# A Nanobody for a Greek Key Crystallin Domain

A tyrosine on one of the target's strands offers a binder two things at once: an aromatic ring to lean on and a hydroxyl group for hydrogen bonding. The target is a beta/gamma crystallin 'Greek key' domain-containing protein from Bacillales, and the binder is a 119-residue nanobody (VHH). Every structure and binding outcome here is computed rather than measured.

Target sequence: MIYNHLGYDLDVRASVNTFYEHINGDGHKYTLLSGESQEYVGDWWNDRISSVRVGPKTLVILFEHRGFKGRIKYLENLGDTPQLFNIHQGWSNDKISSIVTYRLC

Starting nanobody: DVQLVESGGGLVQAGGSLRLSCAASGFTFRVLLDYWGRQAPGKGREWVSGINLRGTIIAYAKSVKGRFTISRDNAKNTLYLQMNNLKPEDTALYYCARIYYRGGLEDYWGQGTQVTVSS

The two are predicted to dock like this:
Amino acid sequence: MIYNHLGYDLDVRASVNTFYEHINGDGHKYTLLSGESQEYVGDWWNDRISSVRVGPKTLVILFEHRGFKGRIKYLENLGDTPQLFNIHQGWSNDKISSIVTYRLC
Amino acid sequence: DVQLVESGGGLVQAGGSLRLSCAASGFTFRVLLDYWGRQAPGKGREWVSGINLRGTIIAYAKSVKGRFTISRDNAKNTLYLQMNNLKPEDTALYYCARIYYRGGLEDYWGQGTQVTVSS
């Protein structure tokens, strides 16, 4: 346990991940910080996410169903700048309902 | 050859505890993340809990938060899941998975260990 009043380990290099309605980072958007998760993306975003800009040093795990269930897709960015992924191909085309993010270092 | 071997499953009464282990071997690659999943009969796979390499970012599915604790021992290359206050709905095949880099992102899944919680 390191350094905050609540006993949580703070990561001063926190990364921002952006979820988009359309491919290529287009359309409506929202964000999660690396380390955050959503057991359900919400009714509007359910089955609508088509691209994701993954922040530095972050793994994003996309789940087919709410509650972290179903098929899984991994989006991995080991670099120092955000990286855009289009997820419109394969099973993940408009099928994402829950999300976990991890900071990798 | 890469290998993940789960152990520690079994039959336990509701309210009981079990500790699962996942021993990894043969991974000469950069390891990114380890996690536990489970699959109950007739249901899809469910992600349960994950932990990054440093052990500093840990997440749990809502259904297990407060009852299950994930941990790792990097010196032993072993992942653990302490399961407390077990319920019949926790009955499932529990498996560990490792996400690693080998020319690209890959995952590997263990065979699993059965946990059965009687009422």

Numbering runs sequentially along each chain and follows no antibody scheme. That tyrosine, target Tyr74, initially meets binder Tyr35, Ile99, Leu105 and Asp107. A second, target Tyr102, meets binder Leu33, Trp47, Gly50 and Ile57. All swaps are in the binder, and each candidate is built from and compared with the baseline, the best design so far.

## CDR3 against target Tyr74

Problem: Does tyrosine in place of Asp107 help or hurt?

Solution: It hurts predicted binding. Asp107 rests against target Tyr74 and hydrogen-bonds to it, whereas this candidate has no reliable pose. A bulky ring may fit poorly there.

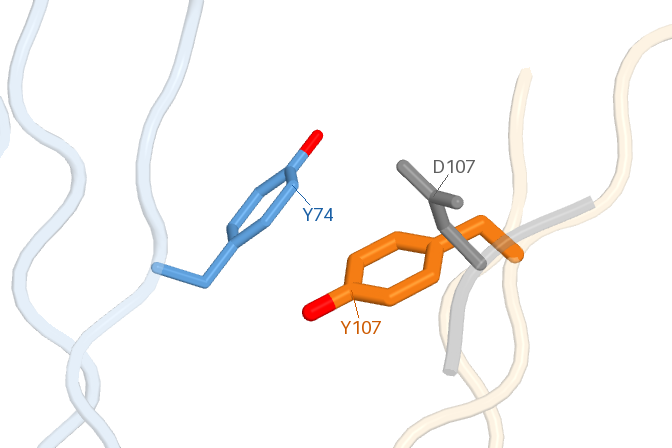
Tyrosine (orange) in place of Asp107 (gray), beside target Tyr74 (blue). The close-ups each come from a single predicted structure, whose polar contacts are dashed; the description keeps to bonds found in a majority of the models.

Problem: With glutamate in place of Ile99, is binding stronger or weaker?

Solution: Weaker, in the prediction. Ile99 gives target Tyr74 a nonpolar partner, and the glutamate candidate cannot be placed with confidence. Burying a charge beside that ring is probably costly.

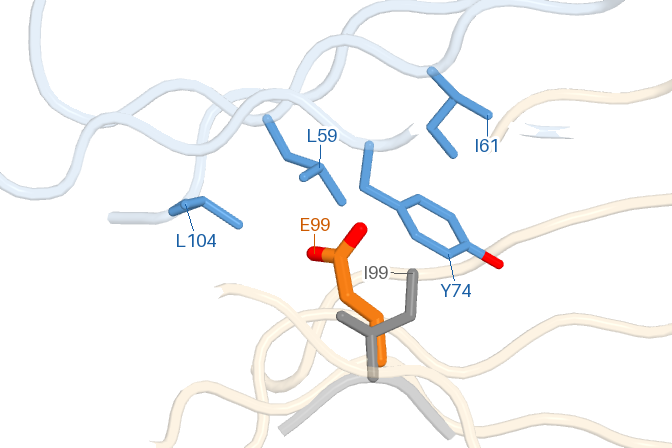
Glutamate in place of Ile99, overlaid on the baseline pose near target Leu59, Ile61, Tyr74 and Leu104.

## CDR1 and CDR2 around target Tyr102

Problem: With tyrosine in place of Leu32 and phenylalanine in place of Ile57, should we expect improvement?

Solution: No, expect a decline. Leu32 touches target Glu76, and Ile57 lies against target Tyr102 and Arg103. With both rings present the pose is uncertain, and either could be responsible. The starting design remains the baseline.

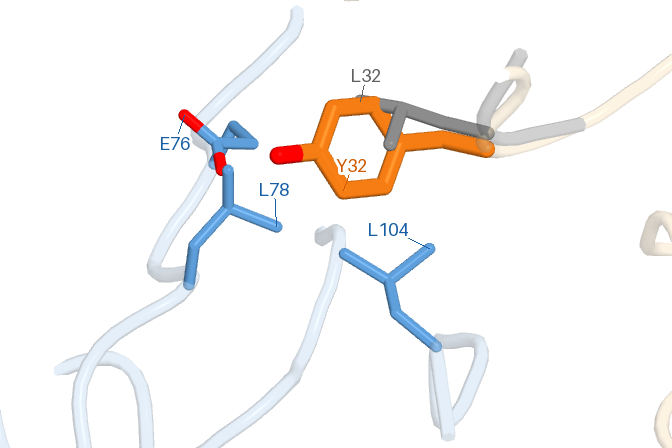
Tyrosine in place of Leu32, overlaid on the baseline pose near target Glu76, Leu78 and Leu104.

Problem: How does valine in place of Leu33 affect affinity?

Solution: Predicted affinity increases. Valine keeps leucine's contacts with target Leu59 and Tyr102. Binder Ile99 now reaches Leu59 too, and Ile57 reaches target Gly35, although Leu32 leaves target Glu76. The shorter side chain may let the surfaces settle closer together. Val33 joins the baseline.

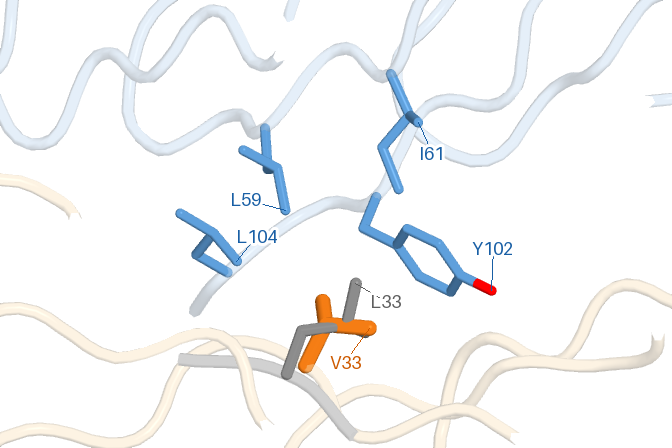
Valine in place of Leu33, among target Leu59, Ile61, Tyr102 and Leu104.

Problem: Before we order methionine in place of Arg30 and histidine in place of Ile57, does the pair hurt binding?

Solution: No, it is predicted to help. Met30, like arginine, only grazes target Leu78. His57 keeps isoleucine's contacts with target Gly35 and Tyr102, and also leans on Arg103 and hydrogen-bonds to its backbone. A ring with polar nitrogens plausibly suits this spot, though neither swap is tested alone. Both enter the baseline.

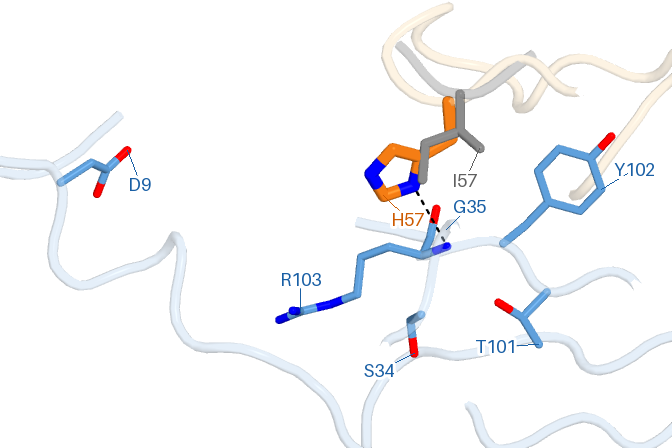
Histidine in place of Ile57, near target Gly35, Tyr102 and Arg103.

Problem: Do tyrosine in place of Val33 and methionine in place of Arg54 help or hurt?

Solution: They hurt predicted binding, and the pose changes. Tyr33 keeps target Leu59 but trades Tyr102 for Tyr74 and a hydrogen bond to Glu76. Met54 loses arginine's contact with target Cys105 and finds no lasting replacement. A new hydrogen bond need not make up for a rearranged interface.

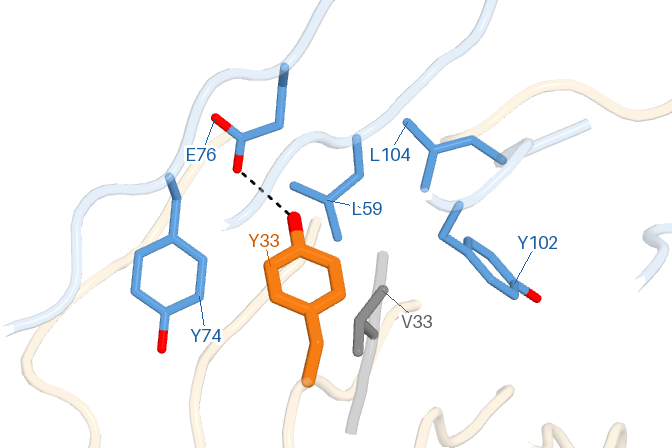
Tyrosine in place of Val33, with target Leu59, Tyr74, Glu76 and Tyr102.

## The target's two tyrosines and their borders

Problem: With lysine in place of Tyr101, is binding stronger or weaker?

Solution: Neither; the predictions are about equal. Lysine keeps tyrosine's contacts with target Glu76 and Leu78 and adds a salt bridge to Glu76. Elsewhere, binder Leu32 meets Leu78, while Thr56 and His57 hydrogen-bond to the backbones of target Cys105 and Gly35, respectively. The cost of stripping water from charges may offset these gains. Tyr101 stays.

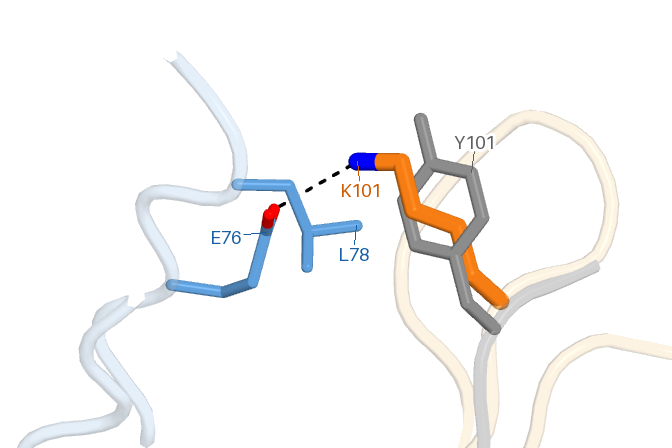
Lysine in place of Tyr101, beside target Glu76 and Leu78.

Problem: Should methionine in place of Ile51, together with alanine in place of Asp107, improve the binder?

Solution: No, expect a steep decline. Ile51 only brushes target Tyr102, while Asp107 makes a hydrogen bond to target Tyr74 that alanine's side chain cannot. No dependable pose emerges to show how the swaps share the damage.

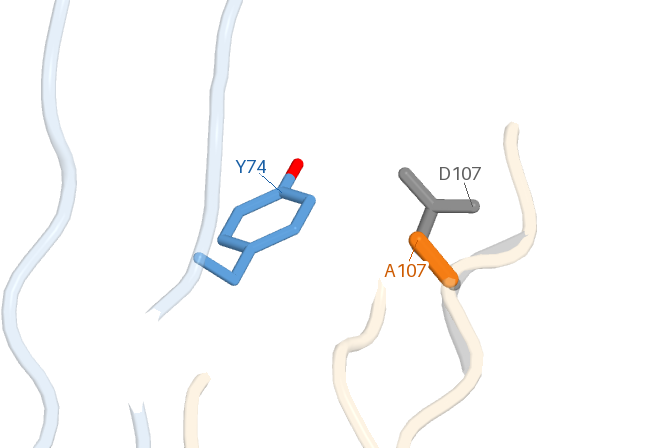
Alanine in place of Asp107, beside target Tyr74.

Problem: What happens to affinity with leucine in place of Val33 and phenylalanine in place of His57?

Solution: Predicted affinity falls sharply, and the pose is unresolved. Leucine reverses the earlier favorable swap against target Leu59 and Tyr102. Phenylalanine keeps a ring but lacks histidine's nitrogens for bonding to the backbone of target Arg103. Both may contribute.

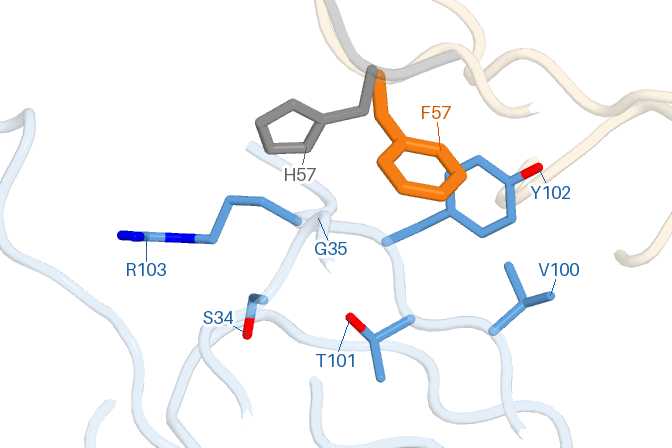
Phenylalanine in place of His57, overlaid on the baseline pose near target Gly35, Tyr102 and Arg103.

Problem: Before we order glutamate in place of Leu105 and isoleucine in place of Asp107, do they hurt binding?

Solution: Yes, predicted binding suffers badly. Leu105 lies against target Tyr74 and Glu76, so a glutamate there could repel Glu76. Isoleucine also cannot reproduce aspartate's hydrogen bond to Tyr74. Without a trustworthy pose, these explanations remain inferences.

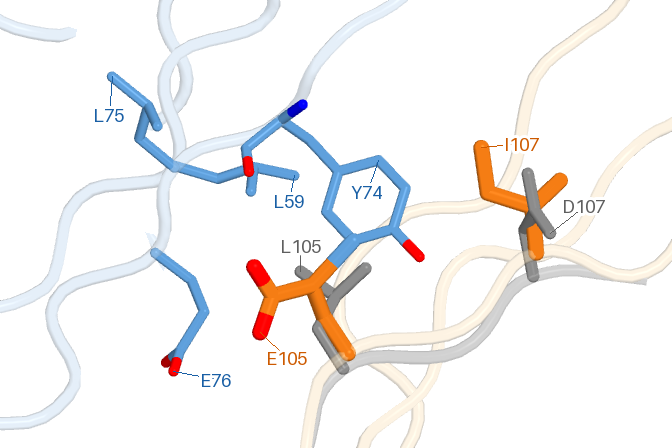
Glutamate in place of Leu105 and isoleucine in place of Asp107, near target Leu59, Tyr74 and Glu76.

Problem: Do tryptophan in place of Met30 and valine in place of Gly50 help or hurt?

Solution: They hurt greatly in the prediction, leaving no convincing pose. Met30 merely skims target Leu78, but Gly50 comes close enough to target Tyr102 to hydrogen-bond through its own backbone. Valine may crowd that approach, though tryptophan could also be at fault.

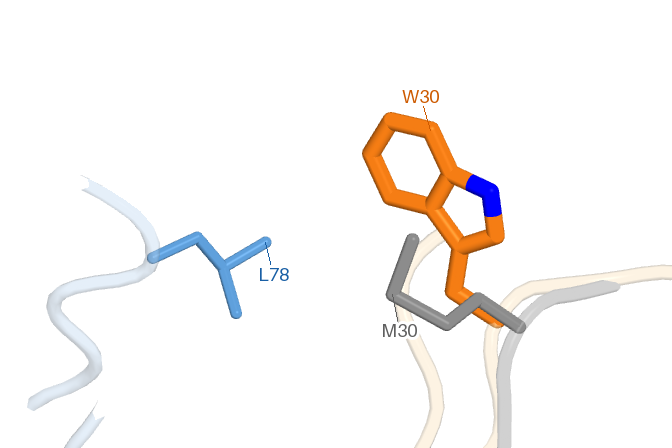
Tryptophan in place of Met30, overlaid on the baseline pose beside target Leu78.

Problem: With only alanine in place of Asp107, is binding stronger or weaker?

Solution: Weaker, as modelled. Alanine loses the hydrogen bond to target Tyr74 and scarcely reaches that residue. Binder Trp47 also loses its packing against target Tyr102, suggesting that the effect spreads across the interface.

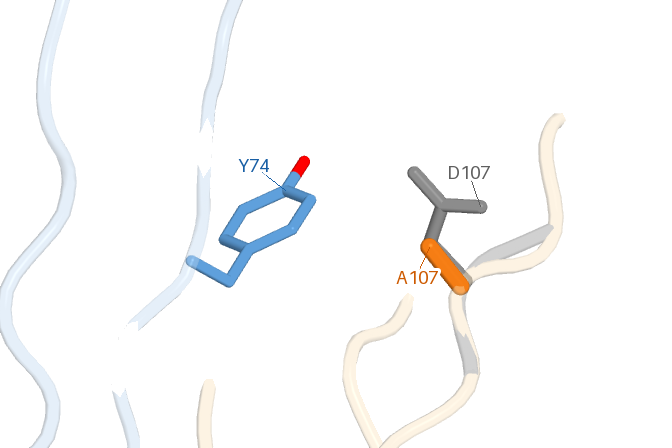
Alanine in place of Asp107, next to target Tyr74.

Problem: If we introduce arginine in place of Tyr101 and serine in place of Asp107, should the binder improve?

Solution: No, expect a decline. Arg101 retains target Leu78 and replaces packing on Glu76 with a salt bridge, and binder Leu32 also meets Glu76. Serine, however, loses the hydrogen bond to target Tyr74 and makes only glancing contact. That loss may outweigh the gains.

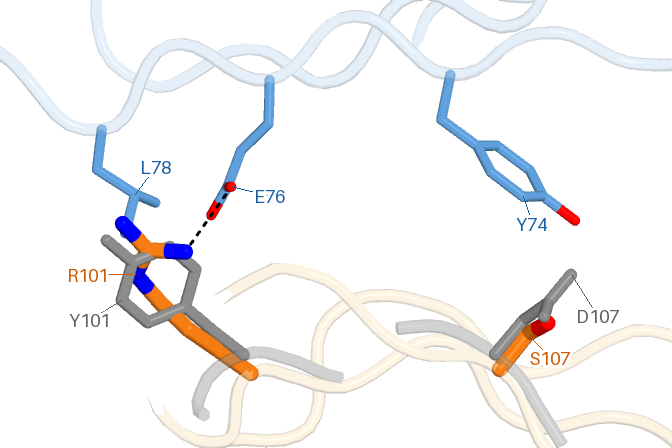
Arginine in place of Tyr101 and serine in place of Asp107, with target Tyr74, Glu76 and Leu78.

## The Leu59 patch and the surrounding binder loops

Problem: How do phenylalanine in place of Val33 and lysine in place of Arg54 affect affinity?

Solution: Computed affinity drops steeply. In the baseline, Val33 sits against target Leu59 and Tyr102 and Arg54 touches target Cys105; this candidate has no credible pose. Lysine preserves the charge, so crowding by phenylalanine is a reasonable but unproven explanation.

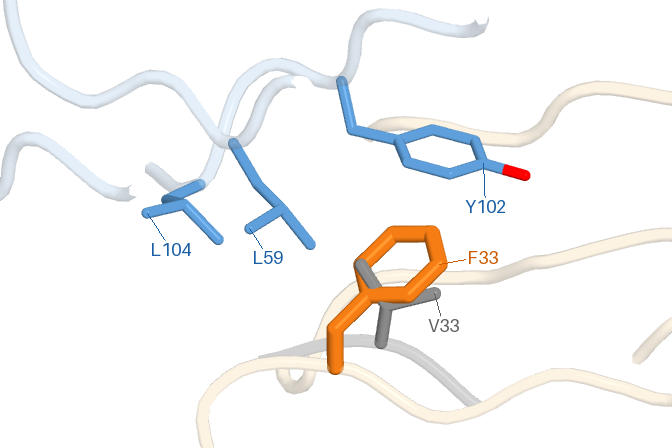
Phenylalanine in place of Val33, among target Leu59, Tyr102 and Leu104.

Problem: Before aspartate in place of Gly103 goes on the order sheet, does it hurt binding?

Solution: No, it is predicted to be essentially neutral. Neither residue makes lasting contact with the target, so the added charge probably stays in water. The baseline keeps Gly103.

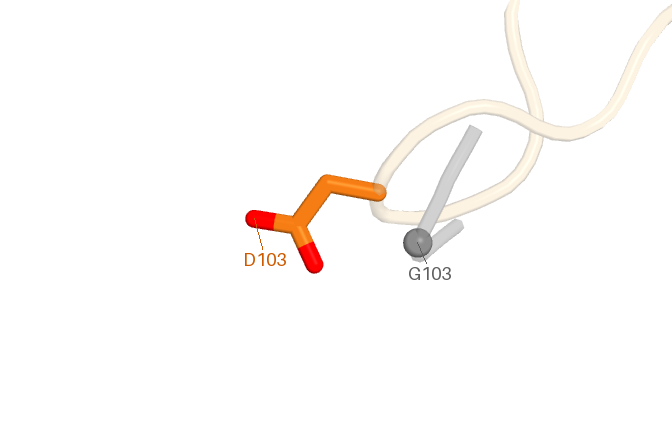
Aspartate in place of Gly103, with no target residue close enough to draw.

Problem: Do leucine in place of Val33 and alanine in place of Asp107 help or hurt?

Solution: They hurt predicted binding severely, and the binder cannot be reliably placed. The swaps enlarge the side chain facing target Leu59 and Tyr102 and remove a hydrogen-bond partner of Tyr74. Alanine alone costs less, suggesting that leucine adds to the loss.

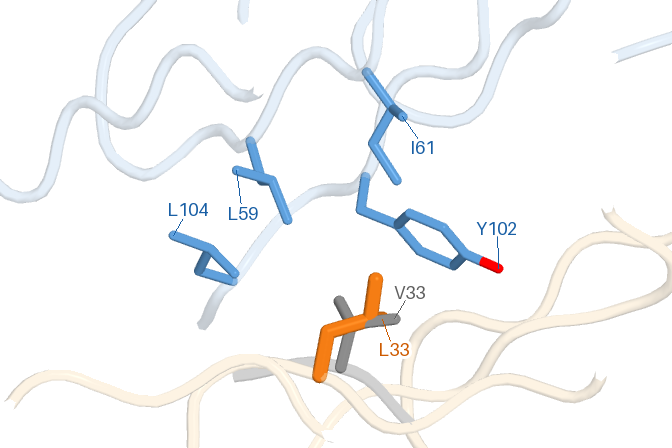
Leucine in place of Val33, among target Leu59, Ile61, Tyr102 and Leu104.

Problem: With threonine in place of Ile58 and alanine in place of Asp107, is binding stronger or weaker?

Solution: Stronger, in the prediction, and both swaps enter the baseline. Ala107 gives up the hydrogen bond but still rests against target Tyr74. Binder Trp47 gains a hydrogen bond to target Tyr102 as Gly50 loses one. Thr56 bonds to the backbone of target Cys105 as Arg54 lets go of that residue, and Leu32 moves from target Leu104 to Leu78.

Because alanine alone is unfavorable on the same baseline, threonine appears to make the difference in this pairing. Neither residue at position 58 steadily touches the target, so its contacts do not explain why. It may subtly reposition CDR2.

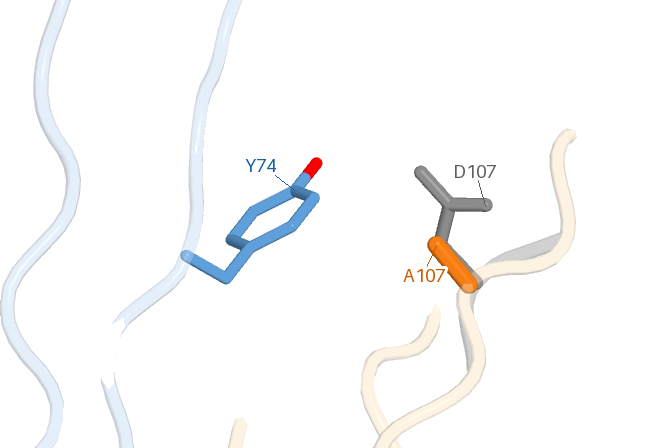
Alanine in place of Asp107, with target Tyr74.

Problem: Should we expect improvement from phenylalanine in place of Asn52?

Solution: No, expect a large decline. Asn52 hydrogen-bonds to the backbone of target Arg103, and this candidate has no well-defined pose. A large nonpolar ring cannot supply that bond and may obstruct the approach. Asn52 stays.

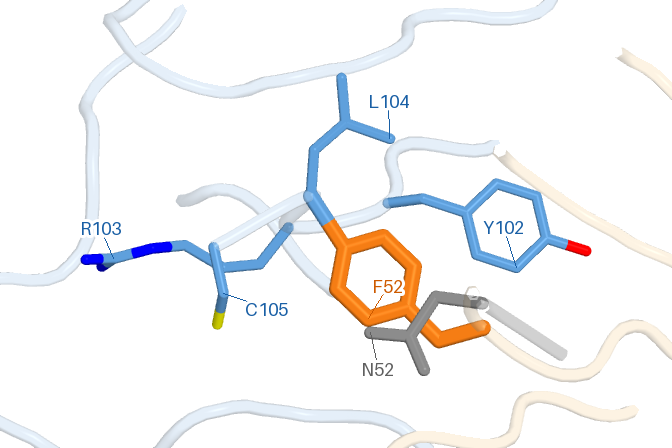
Phenylalanine in place of Asn52, near target Tyr102, Arg103, Leu104 and Cys105.

## The whole interface

The best design carries Met30, Val33, His57, Thr58 and Ala107. Its predicted binding is far better than that of the starting design, and its interface is modelled with moderate confidence.

Final nanobody: DVQLVESGGGLVQAGGSLRLSCAASGFTFMVLVDYWGRQAPGKGREWVSGINLRGTHTAYAKSVKGRFTISRDNAKNTLYLQMNNLKPEDTALYYCARIYYRGGLEAYWGQGTQVTVSS

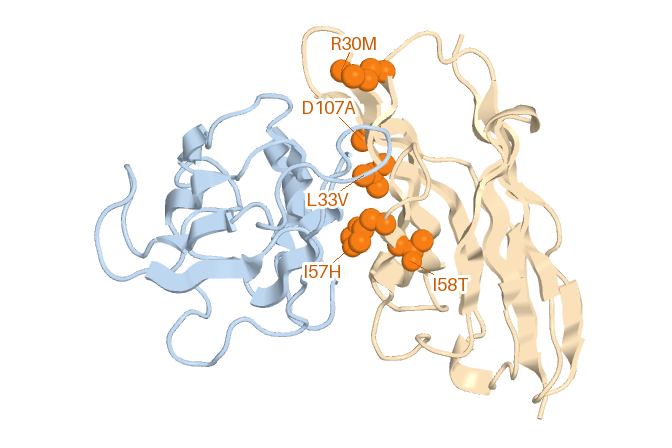
The final complex, with the target pale blue, the binder pale orange and side chains that differ from the start as orange spheres.

The predictions favor a binder that engages both target tyrosines. Around Tyr74, that means nonpolar packing from binder Ile99 and Leu105 and a hydrogen bond from Tyr35. Position 107 depends on context: aspartate is preferred while Ile58 is present, but alanine does well alongside Thr58.

Around target Tyr102, they favor a compact valine at binder position 33, which also touches target Leu59, and polar side chains that can bond to the target's backbone, such as Asn52, Thr56 and His57. In the final model, His57 makes that bond to target Gly35. The framework takes part too, although no swap tests it: Trp47 lies against target Phe63, Phe68 and Val100 and hydrogen-bonds to Tyr102 and the Phe68 backbone.

The predictions argue against glutamate at binder position 99, phenylalanine at 52 and leucine at 33. Paired swaps also cast doubt on aromatic rings at 33, phenylalanine at 57, valine at 50 and glutamate at 105. An added salt bridge to target Glu76 brings no clear benefit, so the predictions point instead toward closely fitted packing around the two tyrosines, with hydrogen bonds to the neighboring backbone.